The site on this target is marked by an arginine that stands one helical turn or so from a second arginine, with small residues between them. This positive patch lies on a helical surface that also offers aspartates, a histidine and several nonpolar side chains. A binder therefore has to match charge in some places and shape in others. The target is a HEPN domain-containing protein from an unclassified Chloroflexota bacterium, and the binder is a minibinder of 76 residues.

Target sequence: MGRSCWSNASGGVSTMDADCLAYLIEATESLTGAESEFTDGRYNNCANRCYYAMFQAAVVALIAASVRPAGGRGQWEHDFVQARFSGVLVHRRKLYPADLAPLLPQIFDIRRIADYTVSATSRKVAQHALQKTRVLVSAVEVQLR

Starting binder sequence: ESVNQRIRILQQLVIFATERHNRFLRKARESADDEERDDLLYLAKVVAGYIVDLHEQVREALRRRARLRRAGLPTD

In silico complex, binder last:
């Protein structure tokens, strides 16, 4: 079982790994921004922010599990994050439900639609992106408590 | 979202997901790390399942379009 970013949530002193805290804050801000974009009818922006929130949450989960990029670069490449979240955290260590495994690939492709396709993201597509993003971000938050 | 717009979006997602599936298989073949290779192969399997689901959604959308056309209702 992977080690949590959180050591204690009670009235005692608890500390979170600085990288986990930074990415968790960014993931939460990105999700809040996606909700705001959705409310304002900016569905392409909503889809983009959903991707960043989910990506950032996945990075938090990997840091908390002591999984890092190889080769000394320290950068979180999209393929690395997708493969390690699904392969290590979901499949091998079973820290997250199996139905989370496809979410990062799915949201990445939805973001590509929003960035490059004349047929702008519909409200329904944006709503589904938000639902998937909430599920993954919440699962990471729960796991790290 | 019109049914024609939905079909176009789903078909584009099939293209994107297929490109990703093939990239993950290629990276797995090129990987010297057994663990990385296994993770990439698992992810390719996950994406393959997603592609099957997308194809099912395309078929459903095409049936819906045929139904609307028979009823004389808009598809755009």
């Amino acid at each position: 079982m992977g080690r949590s970013c959180w050591s204690n949530a009670s009235g005692g002193v608890s500390t979170m790994d600085a990288d986990c805290l930074a990415y968790l804050i960014e993931a939460t801000e990105s999700l809040t921004g996606a909700e705001s974009e959705f409310t304002d009818g900016r569905y392409n922006n909503c889809a983009n922010r959903c991707y960043y929130a989910m990506f950032q949450a996945a990075v938090v989960a990997l840091i908390a599990a002591s999984v890092r990029p190889a080769g000394g670069r320290g950068q979180w490449e999209h393929d690395f994050v997708q493969a390690r979240f699904s392969g290590v955290l979901v499949h091998r260590r079973k820290l997250y439900p199996a139905d989370l495994a496809p979410l990062l690939p799915q949201i990445f492709d939805i973001r590509r639609i929003a960035d490059y396709t004349v047929s702008a993201t519909s409200r329904k597509v944006a709503q589904h992106a938000l639902q998937k993003t909430r599920v993954l971000v919440s699962a990471v938050e729960v796991q790290l408590r | 979202e019109s049914v024609n717009q939905r079909i176009r979006i789903l078909q584009q997602l099939v293209i994107f997901a297929t490109e990703r599936h093939n990239r993950f298989l290629r990276k797995a073949r090129e990987s010297a790390d057994d663990e990385e290779r296994d993770d990439l192969l698992y992810l390719a399997k996950v994406v393959a399942g997603y592609i099957v689901d997308l194809h099912e959604q395309v078929r459903e959308a095409l049936r819906r379009r045929a139904r609307l056309r028979r009823a004389g209702l808009p598809t755009d």

Every statement about binding here rests on computed structure models; neither the structures nor the outcomes are measured.

The two arginines are R84 and R92 of the target. In the starting design, binder D39 forms salt bridges with both, while D33 pairs with R84 and E35 with R92. Around them, binder L40 and L43 lie against target A83, and Y42 rests on S86 and H91. Binder helix 1 covers another part of the site: R23 and K27 pair with target D79, E19 pairs with R112, and L13 and F16 reach I113. Each mutant below is compared with the incumbent, the best design at that point.

## Mutant 1: E to L at position 1

Binder E1 sits in the loop at the start of the chain, where it touches target S122. The change replaces a charged side chain with a nonpolar one. It is predicted to be destabilizing for binding, and the incumbent stays. L1 still touches S122, but F16 loses its contact with D109 and R20 its contact with F108. A likely reason is that a nonpolar side chain gains little beside a polar serine.

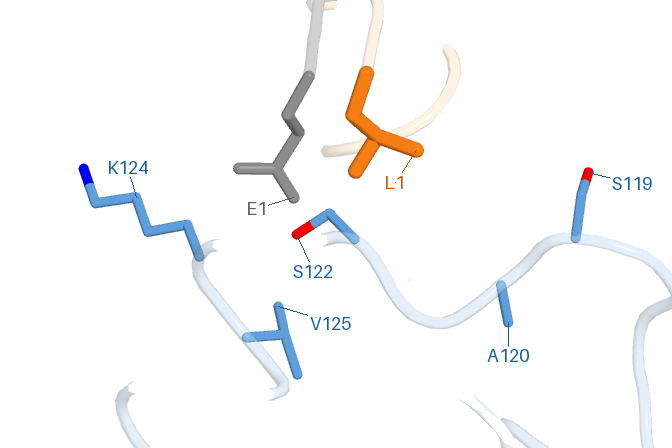
Close-up of E to L at position 1 (old side chain gray, new one orange, target residues blue), with target S119, A120, S122, K124 and V125. Only one of the repeated predictions is pictured each time, with dashes for its possible hydrogen bonds; the discussion ignores those that don't recur across predictions.

## Mutant 2: D to N at position 33, V to T at position 46

Binder D33, in the loop between the helices, forms a salt bridge with target R84. V46, on helix 2, lies against A101 and P102. Computationally, the binder carrying both changes binds about as well as the incumbent, which is kept. N33 has no steady contact with the target, while T46 keeps both of its neighbors. E35 now pairs with R84, which may make up for the charge lost at position 33.

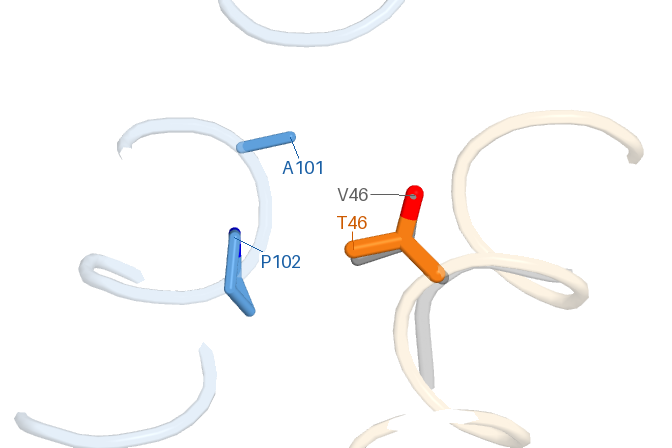
Close-up of V to T at position 46, with target A101 and P102.

## Mutant 3: E to G at position 1, E to M at position 19

E1 again touches S122, and E19, on binder helix 1, forms a salt bridge with target R112. With this pair of changes, the mutant is predicted to match the incumbent, which remains in place. Neither G1 nor M19 holds a steady contact. Elsewhere, I9 reaches I113 and R20 gains a hydrogen bond to Q82. These new contacts may offset the losses, though the pair does not show what either change does alone.

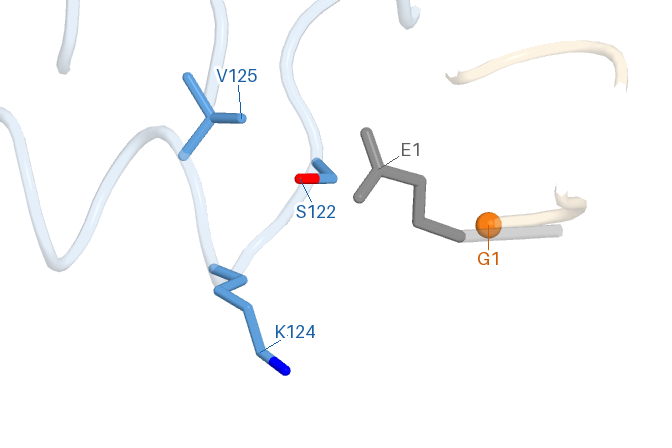
Close-up of E to G at position 1, with target S122, K124 and V125.

## Mutant 4: F to N at position 16, E to Y at position 36

Binder F16, on helix 1, lies against target D109, R112 and I113. E36, on helix 2, only grazes R84. In comparison to the incumbent, the binder carrying both changes shows a predicted gain in affinity for the target, and it becomes the new incumbent. N16 makes only slight contact with the three residues F16 covered, while Y36 rests on F80 and R84. E35 also pairs with R84, and R20 forms a hydrogen bond to the backbone of P105. The broad aromatic ring at position 36 plausibly helps, but the changes arrive together and the credit cannot be divided.

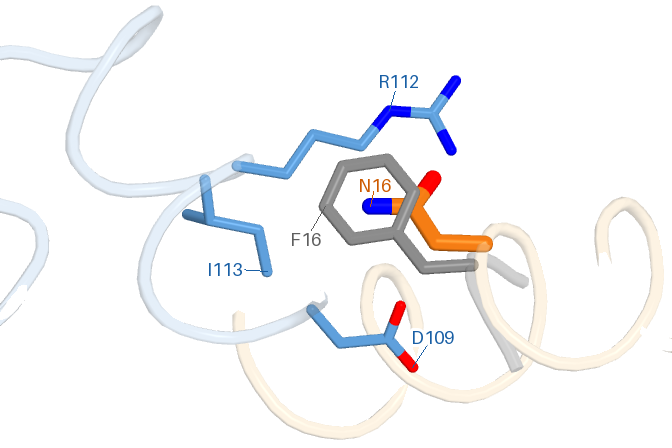
Close-up of F to N at position 16, with target D109, R112 and I113.

## Mutant 5: L to E at position 40

Binder L40, on helix 2, lies against target A83. What happens to predicted binding with this change is that it stays about where it was, so the incumbent is retained. E40 hardly meets A83. At the far end of the site, E1 gains a hydrogen bond to S122 and a contact with K124, while I9 loses I113 and R20 loses its bond to the P105 backbone. Alanine is small, so the contact given up at position 40 may be worth little.

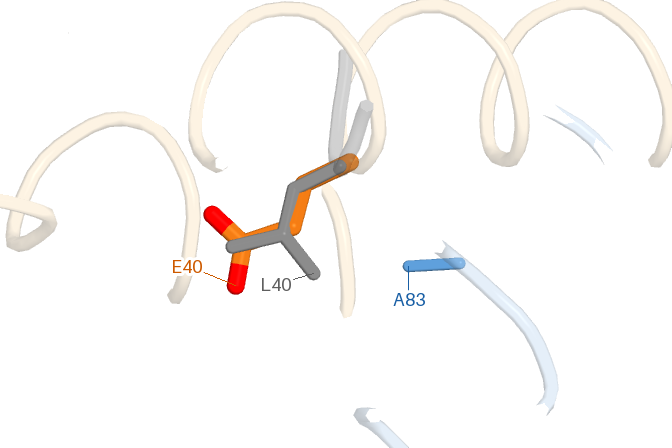
Close-up of L to E at position 40, with target A83.

## Mutant 6: Y to T at position 36, Y to G at position 42

Both changes remove an aromatic ring from binder helix 2. Y36 rests on target F80 and R84, and Y42 on S86 and H91. The pair is predicted to be strongly destabilizing for binding, and the incumbent stands. T36 keeps a hydrogen bond to R84 but no longer covers F80, and G42 has no steady contact. E35 also loses its salt bridge with R84. The loss of two large contact surfaces is a reasonable explanation, with the share of each left open.

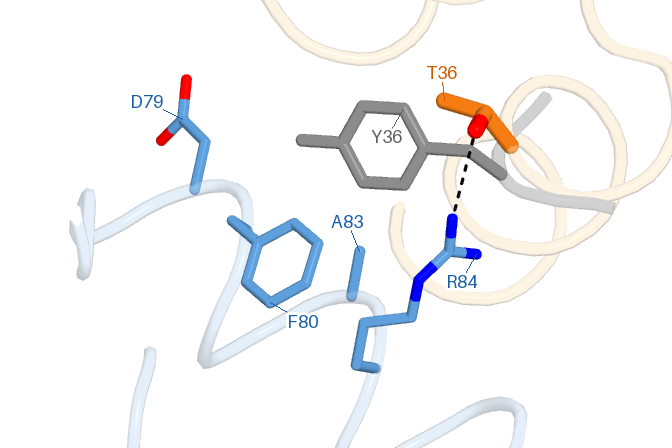
Close-up of Y to T at position 36, with target D79, F80, A83 and R84.

## Mutant 7: A to L at position 17, Y to L at position 42

Binder A17, on helix 1, just grazes target D109, and Y42 rests on S86 and H91. Computationally, this mutant binds far less favorably than the incumbent, which is kept. L17 now sits against D109, while L42 keeps H91 but loses S86. Leucine is nonpolar yet lacks the flat ring of tyrosine, which may matter beside H91. The added bulk at position 17 could also contribute, and the pair does not separate the two.

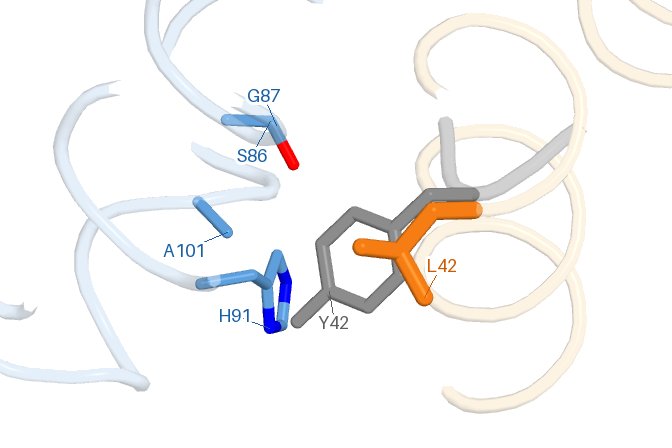
Close-up of Y to L at position 42, with target S86, G87, H91 and A101.

## Mutant 8: Q to K at position 12

Binder Q12, on helix 1, lies against target I113. With K in its place, the mutant is predicted to perform about as well as the incumbent, which is not replaced. K12 still touches I113, although I9 loses its contact there. Both side chains are long and polar, so either can plausibly lay its carbon chain against the isoleucine.

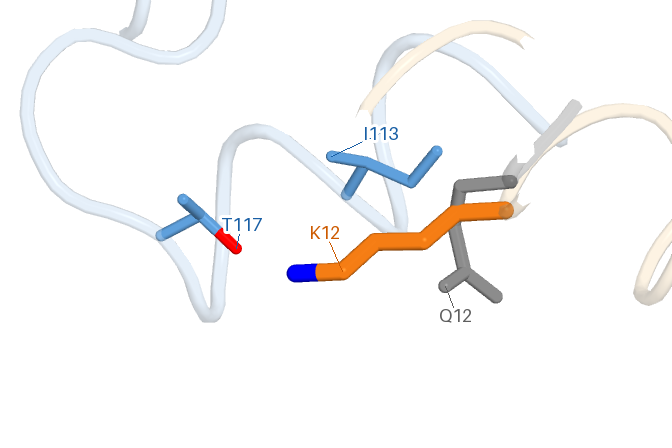
Close-up of Q to K at position 12, with target I113 and T117.

## Mutant 9: D to E at position 39

Binder D39 touches target A83 and G87 and forms salt bridges with R84 and R92. The change keeps the negative charge and lengthens the side chain by one carbon. In comparison to the incumbent, the mutant shows a large predicted loss of affinity, and it is set aside. Yet E39 keeps both salt bridges and adds contacts with R84 and V88, while E35 loses its pairing with R84. The contacts do not account for so large a drop; the extra length may simply fit poorly.

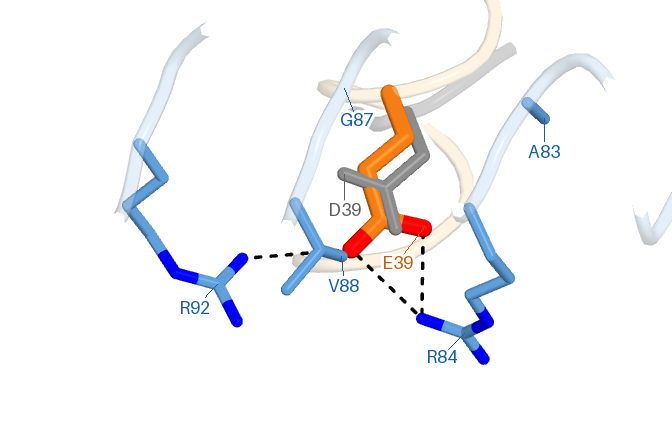
Close-up of D to E at position 39, with target A83, R84, G87, V88 and R92.

## Mutant 10: Y to S at position 42, L to A at position 43

Y42 rests on target S86 and H91, and its neighbor L43 on Q82 and A83. With both side chains cut back, predicted binding goes down, and the incumbent remains. S42 only brushes H91, and A43 keeps A83 but loses Q82. F24 moves onto Q82 and V47 onto P105, without making up the difference. Less buried surface is the likely reason, though this pair alone does not say which position matters more.

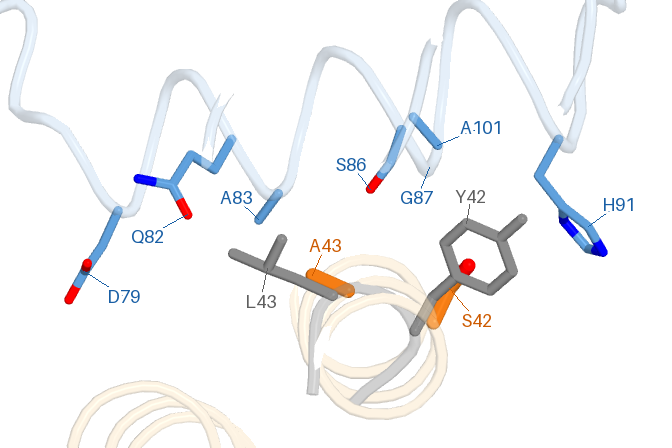
Close-up of L to A at position 43 and Y to S at position 42, with target D79, Q82, A83, S86, G87, H91 and A101.

## Mutant 11: N to Q at position 16

Binder N16 makes slight contact with target D109, R112 and I113. The change to a longer amide is predicted to be neutral for binding, and the incumbent stays. Q16 lies more firmly against R112 and I113, and V47 gains P105. The two side chains share the same chemistry, which fits the similar result.

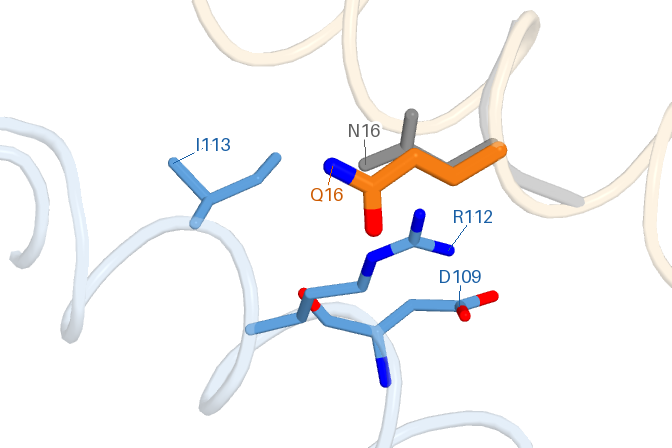
Close-up of N to Q at position 16, with target D109, R112 and I113.

## Mutant 12: Y to P at position 36

Y36 rests on target F80 and R84. Here it changes alone. Computationally, the binder carrying P36 binds far less favorably than the incumbent, which is retained. P36 has no steady contact, and D33 loses its salt bridge with R84. Proline removes the ring and also tends to disturb a helix, so the drop need not come from the lost contacts alone.

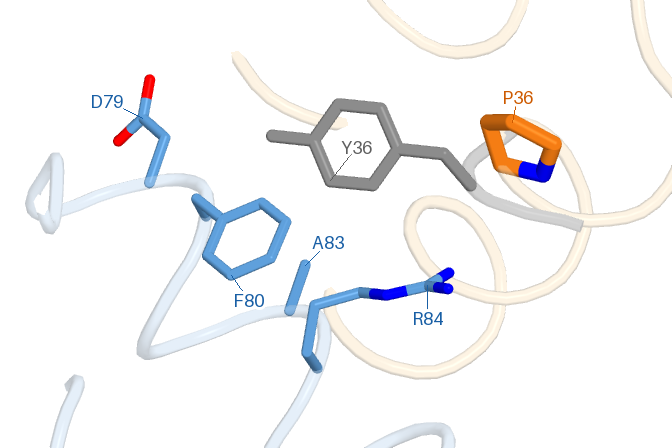
Close-up of Y to P at position 36, with target D79, F80, A83 and R84.

## Mutant 13: D to I at position 39

D39 again holds target R84 and R92 by salt bridges and touches A83 and G87. The change swaps its charge for a nonpolar side chain. This mutant is predicted to fall far short of the incumbent, which stays in place. I39 touches A83, G87, V88 and R92 but cannot pair with either arginine. D38 picks up R92, while D33 and E35 both lose R84. The missing negative charge is the likely reason.

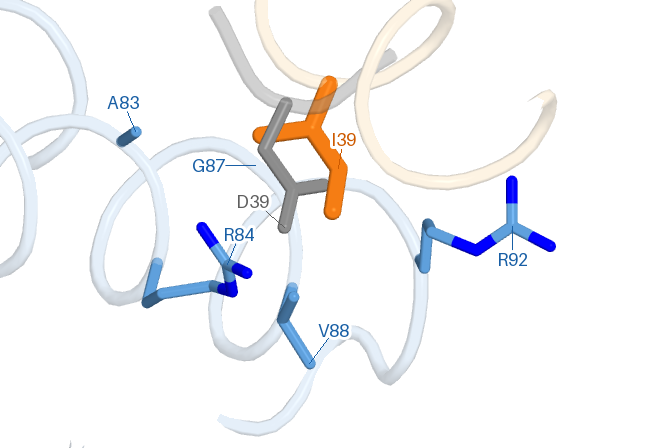
Close-up of D to I at position 39, with target A83, R84, G87, V88 and R92.

## Mutant 14: N to Q at position 16, L to A at position 43

N16 has slight contact with D109, R112 and I113, and L43 lies against Q82 and A83. In comparison to the incumbent, this mutant shows almost no predicted change in affinity, and it is not carried forward. Q16 touches D109 and R112, A43 keeps A83, and F24 covers Q82. Since Q16 alone is also neutral, trimming L43 appears to cost little. That points to Y42 as the likelier source of the loss in mutant 10.

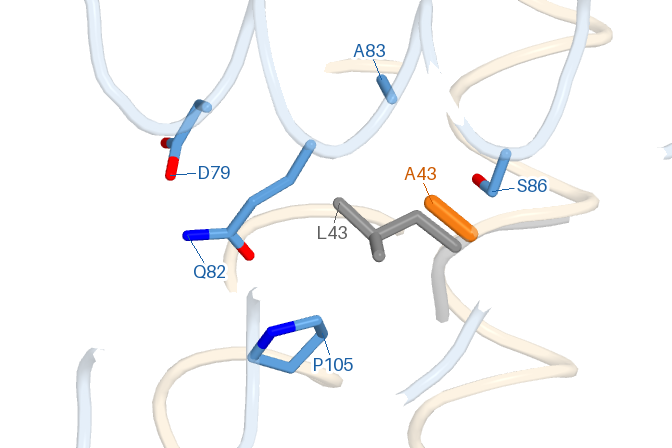
Close-up of L to A at position 43, with target D79, Q82, A83, S86 and P105.

## Mutant 15: R to Q at position 20

Binder R20, on helix 1, forms a salt bridge with target D109, a hydrogen bond to the backbone of P105 and a contact with F108. What happens to predicted binding with this change is that it goes up, and the mutant becomes the incumbent. Q20 keeps the bond to P105 and the contact with F108 but gives up the salt bridge. In the starting design, R20 also sits near R112, a like charge, so relief from that repulsion may outweigh the lost pairing.

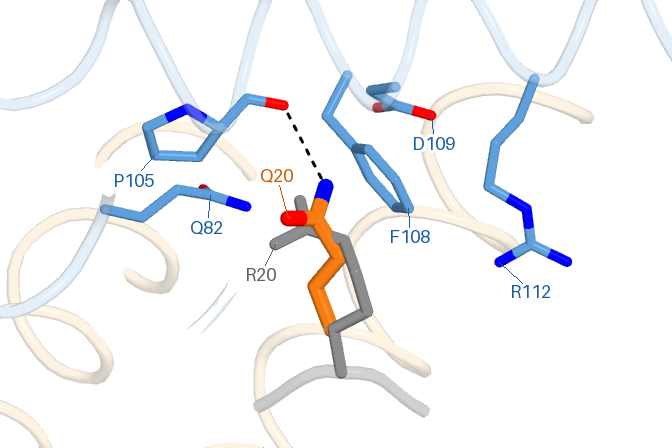
Close-up of R to Q at position 20, with target Q82, P105, F108, D109 and R112.

## Mutant 16: Y to F at position 42, L to V at position 43

In this incumbent, Y42 touches target S86, G87, H91 and A101, and L43 touches Q82, A83 and P105. The two conservative changes together are predicted to be neutral for binding, and the incumbent is kept. F42 keeps all but A101, and V43 all but P105. The aromatic ring remains, which suggests that the hydroxyl of Y42 matters little.

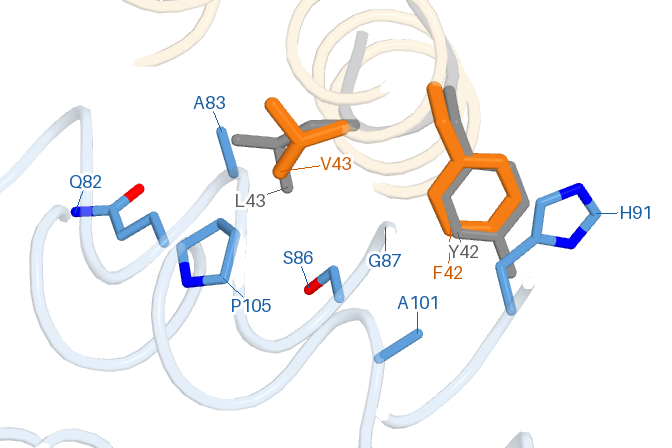
Close-up of Y to F at position 42 and L to V at position 43, with target Q82, A83, S86, G87, H91, A101 and P105.

## The final design and what the site favors

The best design is the incumbent from mutant 15. It carries N16, Q20 and Y36, and is predicted to bind far better than the starting design.

Final binder sequence: ESVNQRIRILQQLVINATEQHNRFLRKARESADDEYRDDLLYLAKVVAGYIVDLHEQVREALRRRARLRRAGLPTD

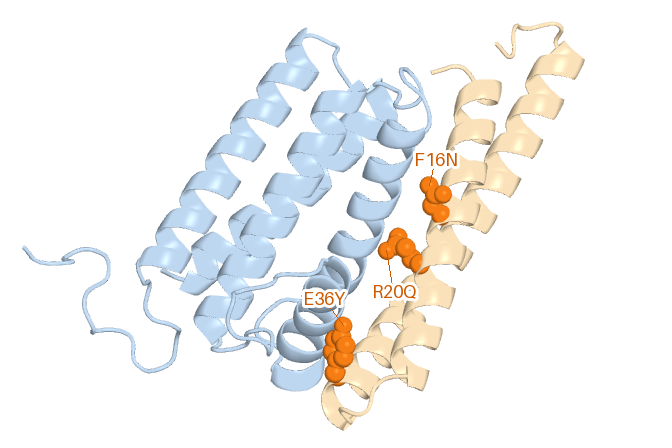
The whole final complex, target pale blue and binder pale orange, with the side chains that differ from the start as orange spheres.

The predictions favor a binder that answers the arginine pair, R84 and R92, with a short negative side chain at position 39. Isoleucine and glutamate both fare far worse there, so charge seems necessary but not sufficient. D33 and E35 support the same patch, though the neutral result with N33 suggests that D33 is not essential.

Aromatic side chains suit two places on helix 2. At position 42, the ring over S86, G87 and H91 seems to matter: phenylalanine is tolerated, while glycine, leucine and serine appear only in weaker mutants. Each of those also carries a second change, so the lesson keeps some doubt. At position 36, tyrosine over F80 and R84 arrives with a gain, and proline is far worse, partly perhaps because of its effect on the helix.

On helix 1, polar side chains serve well near D109 and R112. Asparagine and glutamine are equivalent at position 16, and glutamine is favored over arginine at position 20, where a further positive charge near R112 is best avoided. Positions 12, 40 and 43 tolerate the changes tried, so they offer room for adjustment. At position 1, leucine is best avoided.